Side-chain replacements in a minibinder against a DUF3861 domain-containing protein

The target is a DUF3861 domain-containing protein, represented by a sequence that may cover only one domain: MPPKTRKENCYRITIEDVNSEQDTGKTLQFEFQDREDLFKIVENLKQGSGLEESLATKVGVALRLLGPVMMANRKHALFVDFMPHFKAFMHNLKSTVKNAVKDK

The starting binder is a helical miniprotein of 88 residues: MKEKFKKHEKLYLKATQAAFDLLKEEGVDDPESPDDVYLNLDFYPKILYDYLERKGIFSDEEIQIIDDNVSDFKEFAETVAEIRAAQQ

Predicted structure:
Amino acid sequence: MPPKTRKENCYRITIEDVNSEQDTGKTLQFEFQDREDLFKIVENLKQGSGLEESLATKVGVALRLLGPVMMANRKHALFVDFMPHFKAFMHNLKSTVKNAVKDK
Amino acid sequence: MKEKFKKHEKLYLKATQAAFDLLKEEGVDDPESPDDVYLNLDFYPKILYDYLERKGIFSDEEIQIIDDNVSDFKEFAETVAEIRAAQQ
């Protein structure tokens, strides 16, 4: 049976220590799959969140990394009590961005 | 309901009902609430597509249409949930 094809973006994140004069060479690199267009999400947050662009970028990236993990593990002891608060946070964020971003 | 949904409206409605059914089967507290619909479609859509395939009521082409238009489908499903919540 042939595998079913679904669109998923595959992103790579590399974090580098850029302030070290000691040439630590430390990097952290990992990949993740996401059906969402990360760049579009970040752009929407820049336009509609009310945050400065660098902060909107951080929030957008953080949500795409953390949100799917929490949703897939919503009953885990680490997340279960937080889930109602995450829902409320996303409601407010979505409403804020939606009200600010015009029809495109 | 917005004009952009008309091309696939019947399919979107069928898939929206499947999403409500999935959330109910998964024990979500409020399976038709706009916030629960949005949260699950935005952060955990894989379970929905696995469900659509498992139920066998969608062709591969229909699932592909939803996948190719996921942004419109999410907005449609959220709108349906909002309308239904307002009627209660």
């Amino acid at each position: 049976m042939p595998p079913k094809t679904r669109k998923e973006n595959c992103y790579r994140i590399t974090i580098e220590d850029v302030n070290s004069e000691q040439d630590t060479g430390k990097t952290l690199q990992f990949e993740f799959q996401d059906r969402e267009d990360l760049f579009k999400i970040v752009e929407n947050l820049k336009q509609g969140s009310g945050l400065e662009e660098s902060l909107a970028t951080k929030v957008g990236v953080a949500l795409r990394l953390l949100g799917p993990v929490m949703m897939a593990n919503r009953k885990h002891a680490l997340f279960v009590d937080f889930m109602p608060h995450f829902k409320a946070f996303m409601h407010n964020l979505k409403s804020t961005v939606k009200n600010a971003v015009k029809d495109k | 309901m917005k004009e952009k949904f008309k091309k696939h409206e019947k399919l979107y409605l069928k898939a929206t009902q499947a999403a409500f059914d999935l959330l109910k089967e998964e024990g979500v507290d409020d399976p038709e609430s706009p916030d629960d619909v949005y949260l699950n479609l935005d952060f955990y859509p894989k379970i929905l597509y696995d469900y659509l395939e498992r139920k066998g009521i969608f062709s591969d082409e229909e699932i592909q249409i939803i996948d190719d238009n996921v942004s419109d489908f999410k907005e449609f499903a959220e709108t349906v949930a909002e309308i239904r919540a307002a009627q209660q």

The site on the target comprises a largely nonpolar helical patch (Leu63, Gly67, Pro68, Met71, Ala72, Phe86 and Met90) and a mostly basic surround. Helices contribute Arg64, Lys87, His91, Lys94 and Lys98 to the latter, and loops add Lys4, Arg6, Lys7, Arg35, Glu36, Arg74 and Lys75. The starting binder lays helix 2 against the patch, while helices 3 and 4 meet charged residues nearby.

All structures and binding outcomes here are computed predictions, with no experimental support. Each step makes one replacement in the best design so far, called the reference.

1. With L39P in place, the target is predicted to be engaged worse than by the reference, here the starting design. Leu39, in binder helix 2, rests against target Met71, Phe86, Lys87 and Met90, whereas the proline variant cannot be placed reliably on the target. Proline lacks the amide hydrogen needed for helical hydrogen bonding, so a distorted helix is a likely cause. Leu39 stays.

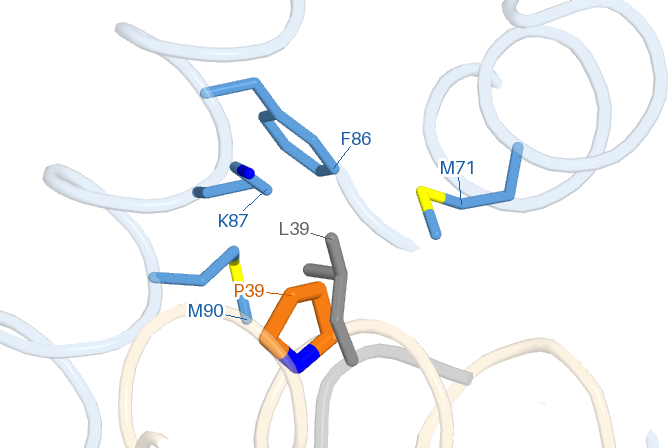
L39P beside target Met71, Phe86, Lys87 and Met90, with the old side chain in gray, the new one in orange and target residues in blue. Only one of the repeated predictions is pictured each time, with dashes for its possible hydrogen bonds; the text goes by what most predictions agree on, which may be fewer bonds.

2. With D42I in place, predicted binding is about the same as for the reference. Asp42 in helix 2 forms a salt bridge and a backbone hydrogen bond with target Arg64, but lies near the like charge of target Glu36. Isoleucine only grazes Glu36, and binder Phe43 now makes a backbone bond to Arg64. Losing an attraction and a repulsion together may roughly cancel out. Asp42 is retained.

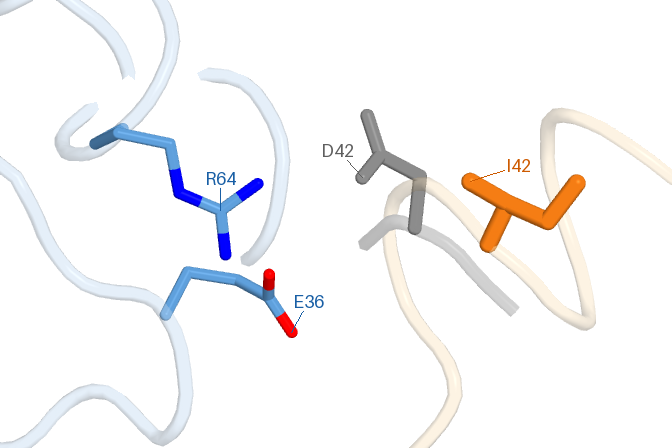
D42I with target Glu36 and Arg64.

3. Computationally, the binder carrying K74I binds comparably to the reference. Lys74 in binder helix 4 pairs with target Glu36, while isoleucine finds no lasting partner and the binder adopts a different pose. The salt bridge appears dispensable, although the rearrangement makes its contribution hard to judge. The replacement is not carried forward.

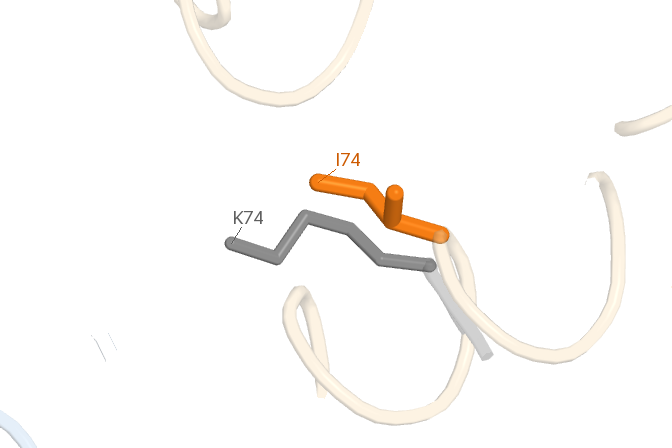
K74I, with the old binder laid onto the new pose and no target residue near enough to draw.

4. The computed binding call for E53F is a loss. Glu53 in helix 3 forms a salt bridge with Arg6 in a target loop, and with phenylalanine there the complex has no dependable arrangement. An uncharged ring presumably makes a poor substitute for a carboxylate facing this basic segment. Glu53 stays.

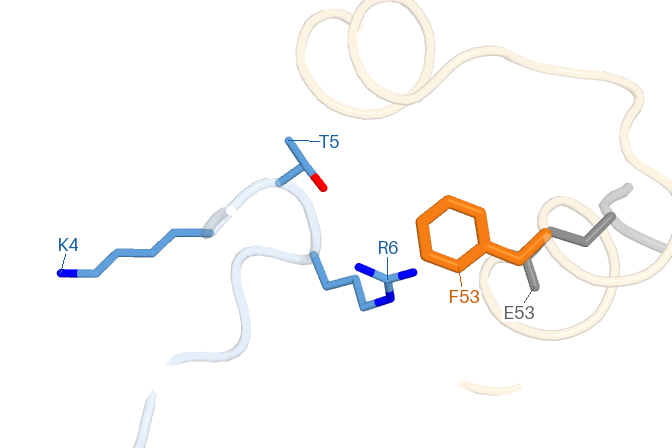
E53F near target Lys4, Thr5 and Arg6.

5. With E53R in place, modelled engagement of the target is worse than for the reference. A positive charge now occupies the position that paired with target Arg6, and again the binder's placement is uncertain. Repulsion may contribute, but since phenylalanine also fares worse, the missing acid is the simpler explanation for both. The reference is unchanged.

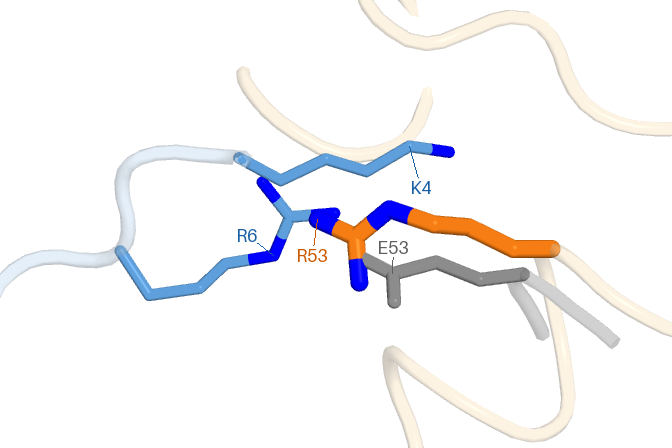
E53R laid onto the earlier design's pose, with target Lys4 and Arg6.

6. With E78K in place, binding is expected to be about as strong as for the reference. Glu78 in helix 4 bridges to target Lys94 and Lys98, and lysine holds no steady contact. Elsewhere, binder Phe43 reaches target Leu63 and binder Gln64 bonds to the backbone of target Arg6, among other shifts that may offset the lost bridges. Glu78 is kept.

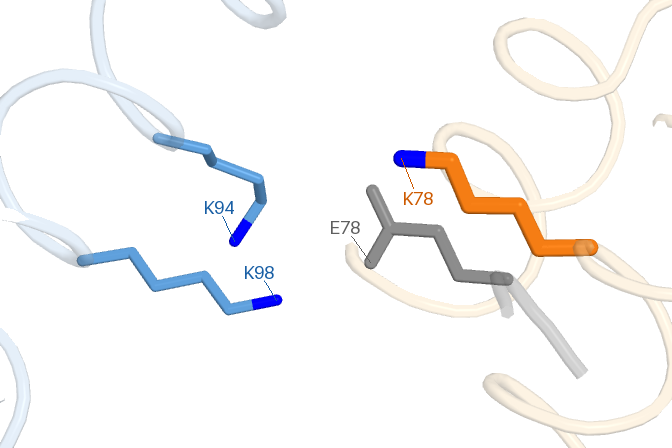
E78K with target Lys94 and Lys98.

7. Computationally, the binder carrying D36N compares unfavorably with the reference. Asp36 in binder helix 2 makes a salt bridge with target Lys87, and the asparagine variant yields no trustworthy complex. Because asparagine is nearly the same size but neutral, the comparison points to charge as the important property. Asp36 remains.

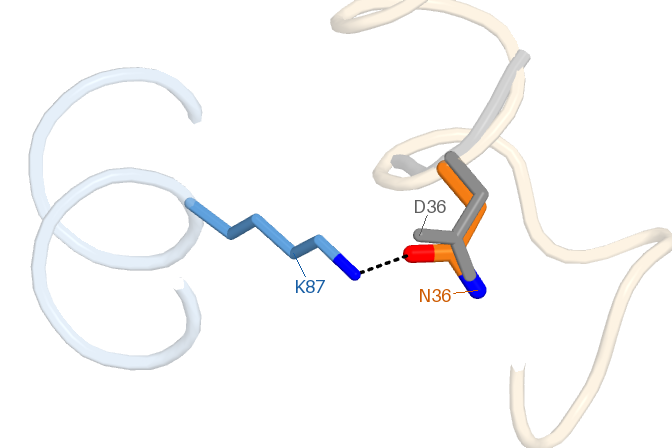
D36N beside target Lys87.

8. The predicted binding call for F43H is a loss. Phe43 in helix 2 lies across the nonpolar patch, touching target Arg64, Gly67, Pro68, Met71, Phe86 and Met90. With histidine, no bound arrangement is well defined. Its smaller, more polar ring probably covers this surface less well and costs more to remove from water. Phe43 stays.

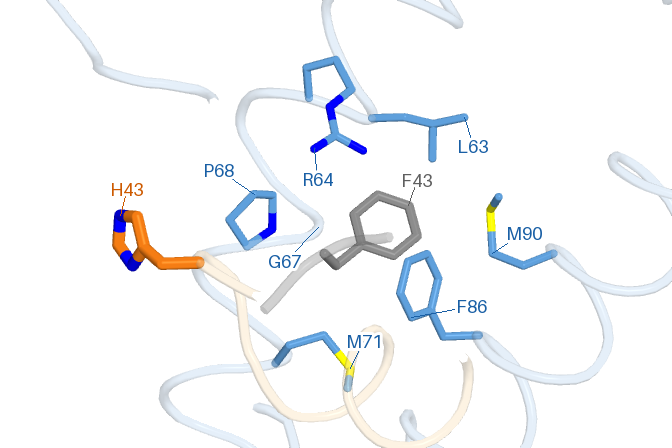
F43H laid onto the earlier design's pose, among target Leu63, Arg64, Gly67, Pro68, Met71, Phe86 and Met90.

9. With N40L in place, the target is predicted to be engaged better than by the reference. Asn40 in helix 2 hydrogen-bonds to target Arg74. Leucine gives up that bond and only brushes target Met71, while Arg74 gains a salt bridge with Glu26 of binder helix 1. The benefit may come from this exchange of partners, or from leucine's greater preference for helices, more than from direct packing. The N40L variant becomes the reference.

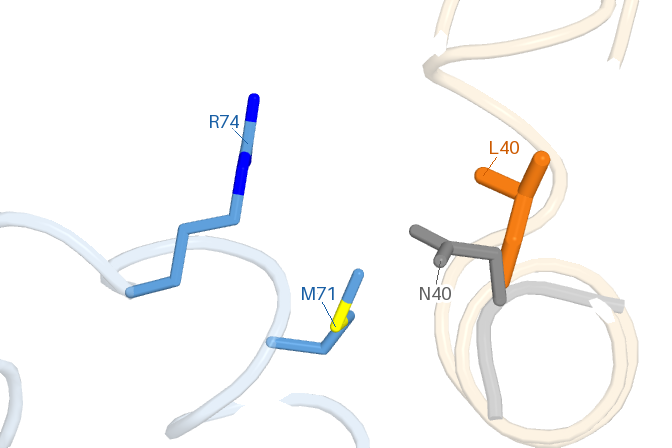
N40L with target Met71 and Arg74.

10. With F43I in place, predicted binding is far weaker than for the new reference. Isoleucine still touches target Gly67, Pro68, Met71 and Phe86, but loses Met90 and meets Arg64 through a backbone hydrogen bond instead of packing. The binder shifts, and its Glu26 parts from target Arg74. Hydrophobicity alone seems insufficient, as a short, branched side chain lacks the reach of the ring. Phe43 is retained.

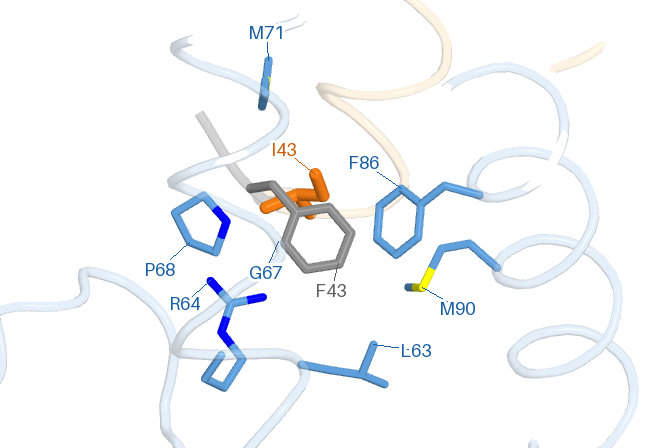
F43I among target Leu63, Arg64, Gly67, Pro68, Met71, Phe86 and Met90.

11. Computationally, the binder carrying D60G binds much as the reference does. Asp60 in helix 4 pairs with Lys4 near the start of the target chain, and glycine makes no persistent contact. A salt bridge to a possibly mobile chain end may be worth little. The replacement is not adopted.

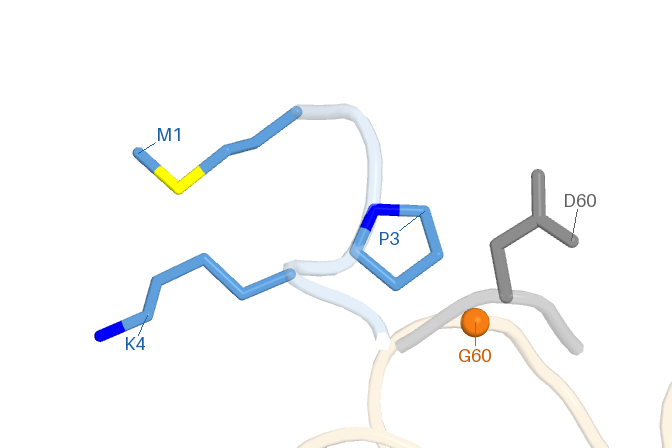
D60G near target Met1, Pro3 and Lys4.

12. The modelled binding call for E26R is a loss. Binder Glu26 can bridge to both Arg74 and Lys75 of the target, whereas arginine settles against neither. Binder Asp42 also switches its salt bridge from target Lys94 to Arg64. The likeliest cause of the decline is the removal of a negative charge facing this basic loop, and Glu26 stays.

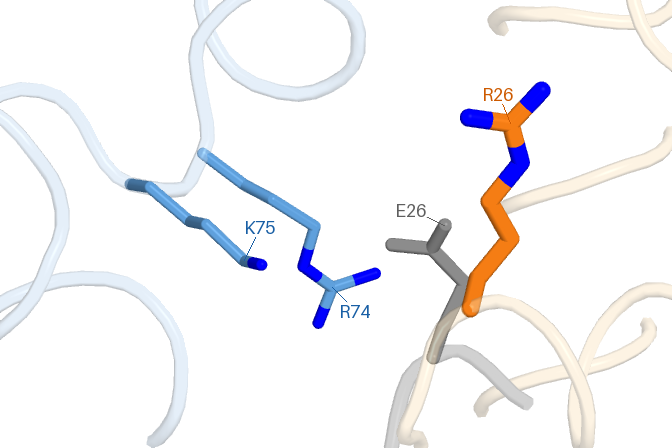
E26R with target Arg74 and Lys75.

13. With D36E in place, the target is expected to be engaged worse than by the reference. The longer acid keeps the salt bridge that Asp36 makes with target Lys87, packs against that lysine and adds a bridge to target Arg74. These contacts do not explain the result, though it suggests that charge alone is not enough at this position. Asp36 is kept.

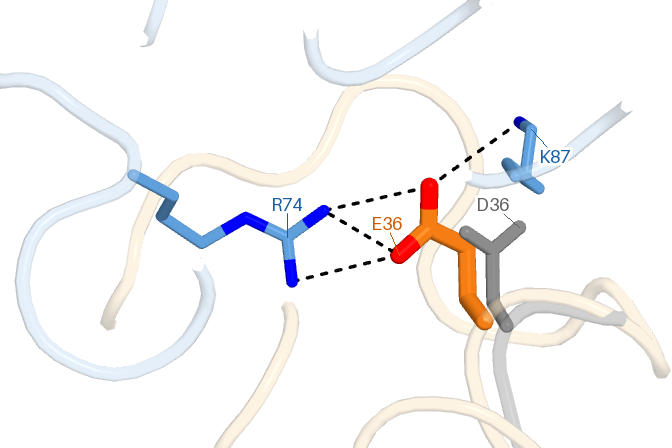
D36E with target Arg74 and Lys87.

14. With E26A in place, computed binding is far weaker than for the reference. Alanine removes the carboxylate that pairs with target Arg74 and Lys75, and the binder can no longer be positioned with confidence. Since alanine adds neither bulk nor positive charge, the acid itself appears to matter. Why it fares worse than arginine is unclear. Glu26 remains.

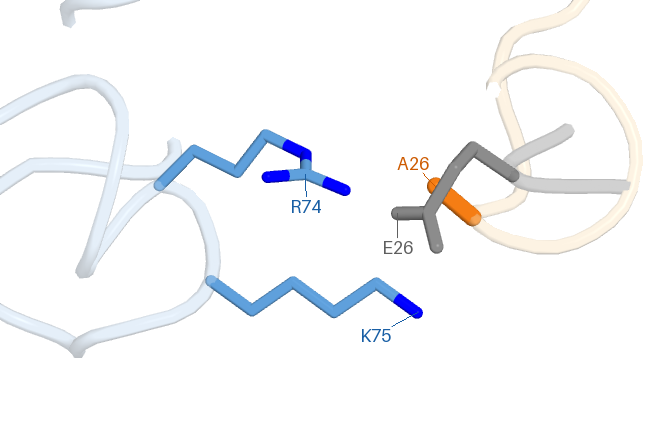
E26A beside target Arg74 and Lys75.

15. Computationally, the binder carrying F43Y binds comparably to the reference. Tyrosine reproduces the packing of phenylalanine against target Arg64, Gly67, Pro68, Met71, Phe86 and Met90. Taken with histidine and isoleucine, this suggests that the patch prefers a six-membered aromatic ring, with the hydroxyl tolerated but adding nothing evident. The reference keeps Phe43.

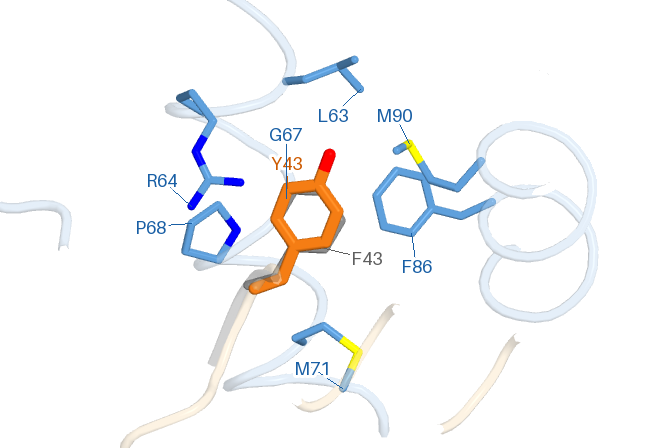
F43Y among target Leu63, Arg64, Gly67, Pro68, Met71, Phe86 and Met90.

16. The predicted binding call for L39Q is no change. Glutamine preserves leucine's contacts with target Phe86 and Lys87 but not those with Met71 and Met90, and binder Leu40 now packs against Met71, perhaps compensating. Tolerance of a polar, helix-compatible residue supports the view that proline's cost arises in the backbone. Leu39 is retained.

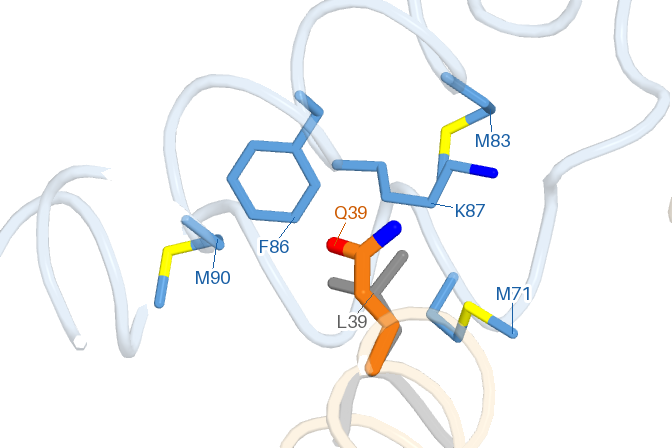
L39Q with target Met71, Met83, Phe86, Lys87 and Met90.

17. With V70Y in place, the target is predicted to be engaged far better than by the reference. Val70 in helix 4 scarcely reaches target Arg35, whereas tyrosine packs against it. Nearby, binder Asp67 adds a backbone hydrogen bond to Arg35, and binder Asp68 gains a salt bridge with target Lys7. An aromatic face suits arginine's long chain and flat guanidinium group, and may steady this loop for the neighboring polar contacts. The variant, now carrying N40L and V70Y, becomes the reference.

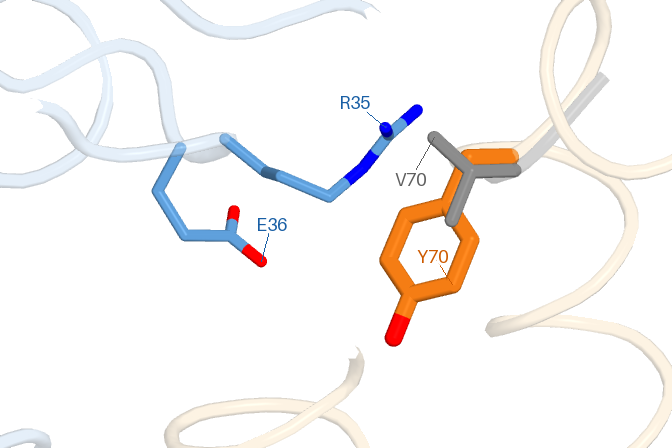
V70Y beside target Arg35 and Glu36.

18. With Y38M in place, modelled binding is stronger than for the reference. Tyr38 in helix 2 lies against target Lys94 and hydrogen-bonds to Lys98, while methionine only skims Lys94. Binder Glu78 gains a salt bridge with Lys98, and the one between binder Asp60 and target Lys4 lapses. Freeing Lys98 for a charged partner may help, but the contacts account for the gain only in part. Met38 is carried forward in the new reference.

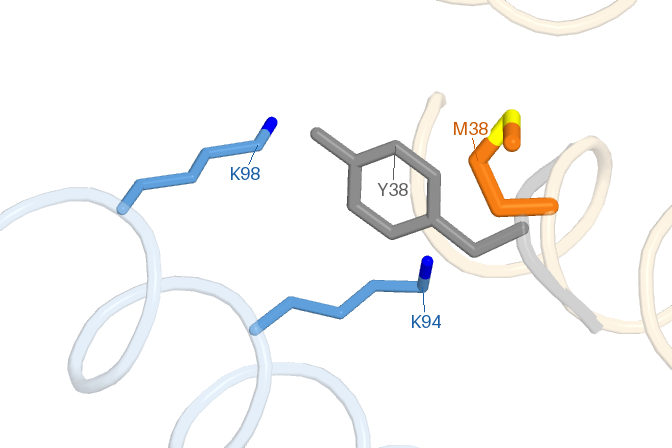
Y38M with target Lys94 and Lys98.

19. Computationally, the binder carrying E26D is on a par with the reference. Glu26 pairs with target Arg74 in this background, and aspartate bridges to both Arg74 and Lys75, adding a backbone hydrogen bond to the latter. Set against arginine and alanine, the result implies that negative charge matters more here than length. Glu26 is kept.

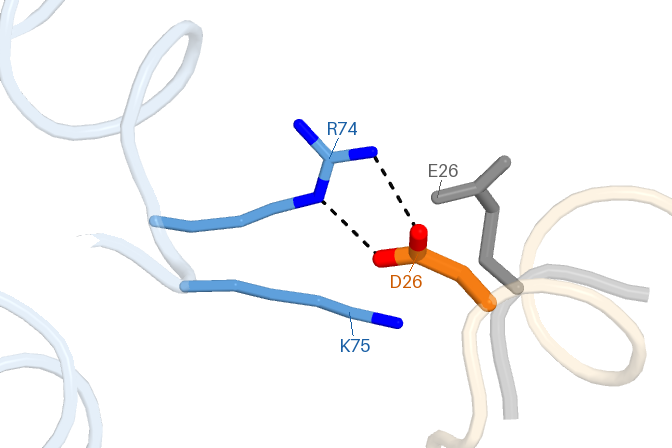
E26D with target Arg74 and Lys75.

The best design of the series carries Y38M, N40L and V70Y, has a confidently modelled interface, and ranks far above the start in predicted binding: MKEKFKKHEKLYLKATQAAFDLLKEEGVDDPESPDDVMLLLDFYPKILYDYLERKGIFSDEEIQIIDDNYSDFKEFAETVAEIRAAQQ

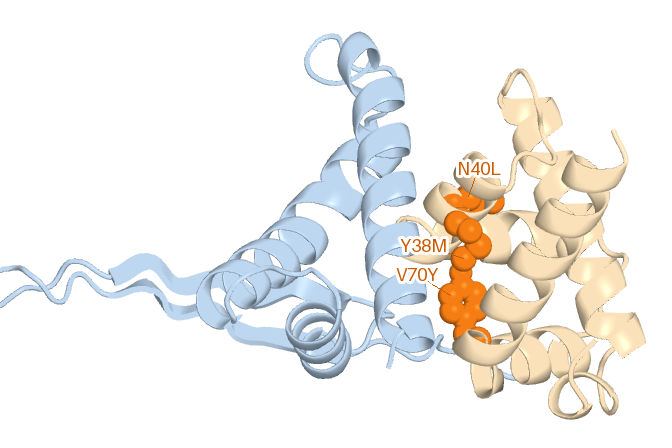
The whole final complex, with the target in pale blue, the binder in pale orange and the side chains that differ from the start (Met38, Leu40 and Tyr70) as orange spheres.

Overall, the predictions favor a binder that covers the target's nonpolar patch with an aromatic ring and meets particular basic residues with acids. Binder position 43 calls for phenylalanine or tyrosine, while position 39 accepts leucine or glutamine. The acids most sensitive to replacement are Asp36 facing target Lys87, Glu53 facing target Arg6 and, in designs with Leu40, glutamate or aspartate at position 26 facing target Arg74 and Lys75. Tyrosine at binder position 70, against target Arg35, gives the largest predicted gain. Leucine at 40 and methionine at 38 are also preferred, although each makes little direct contact.

The charges at binder positions 42, 60, 74 and 78 each tolerate the one replacement tried, so a salt bridge in a model does not by itself mark an essential residue. What the predictions disfavor in the binder is proline at 39, histidine or isoleucine at 43, removal of the acid at 26 or 53, and even the conservative exchange of Asp36 for asparagine or glutamate.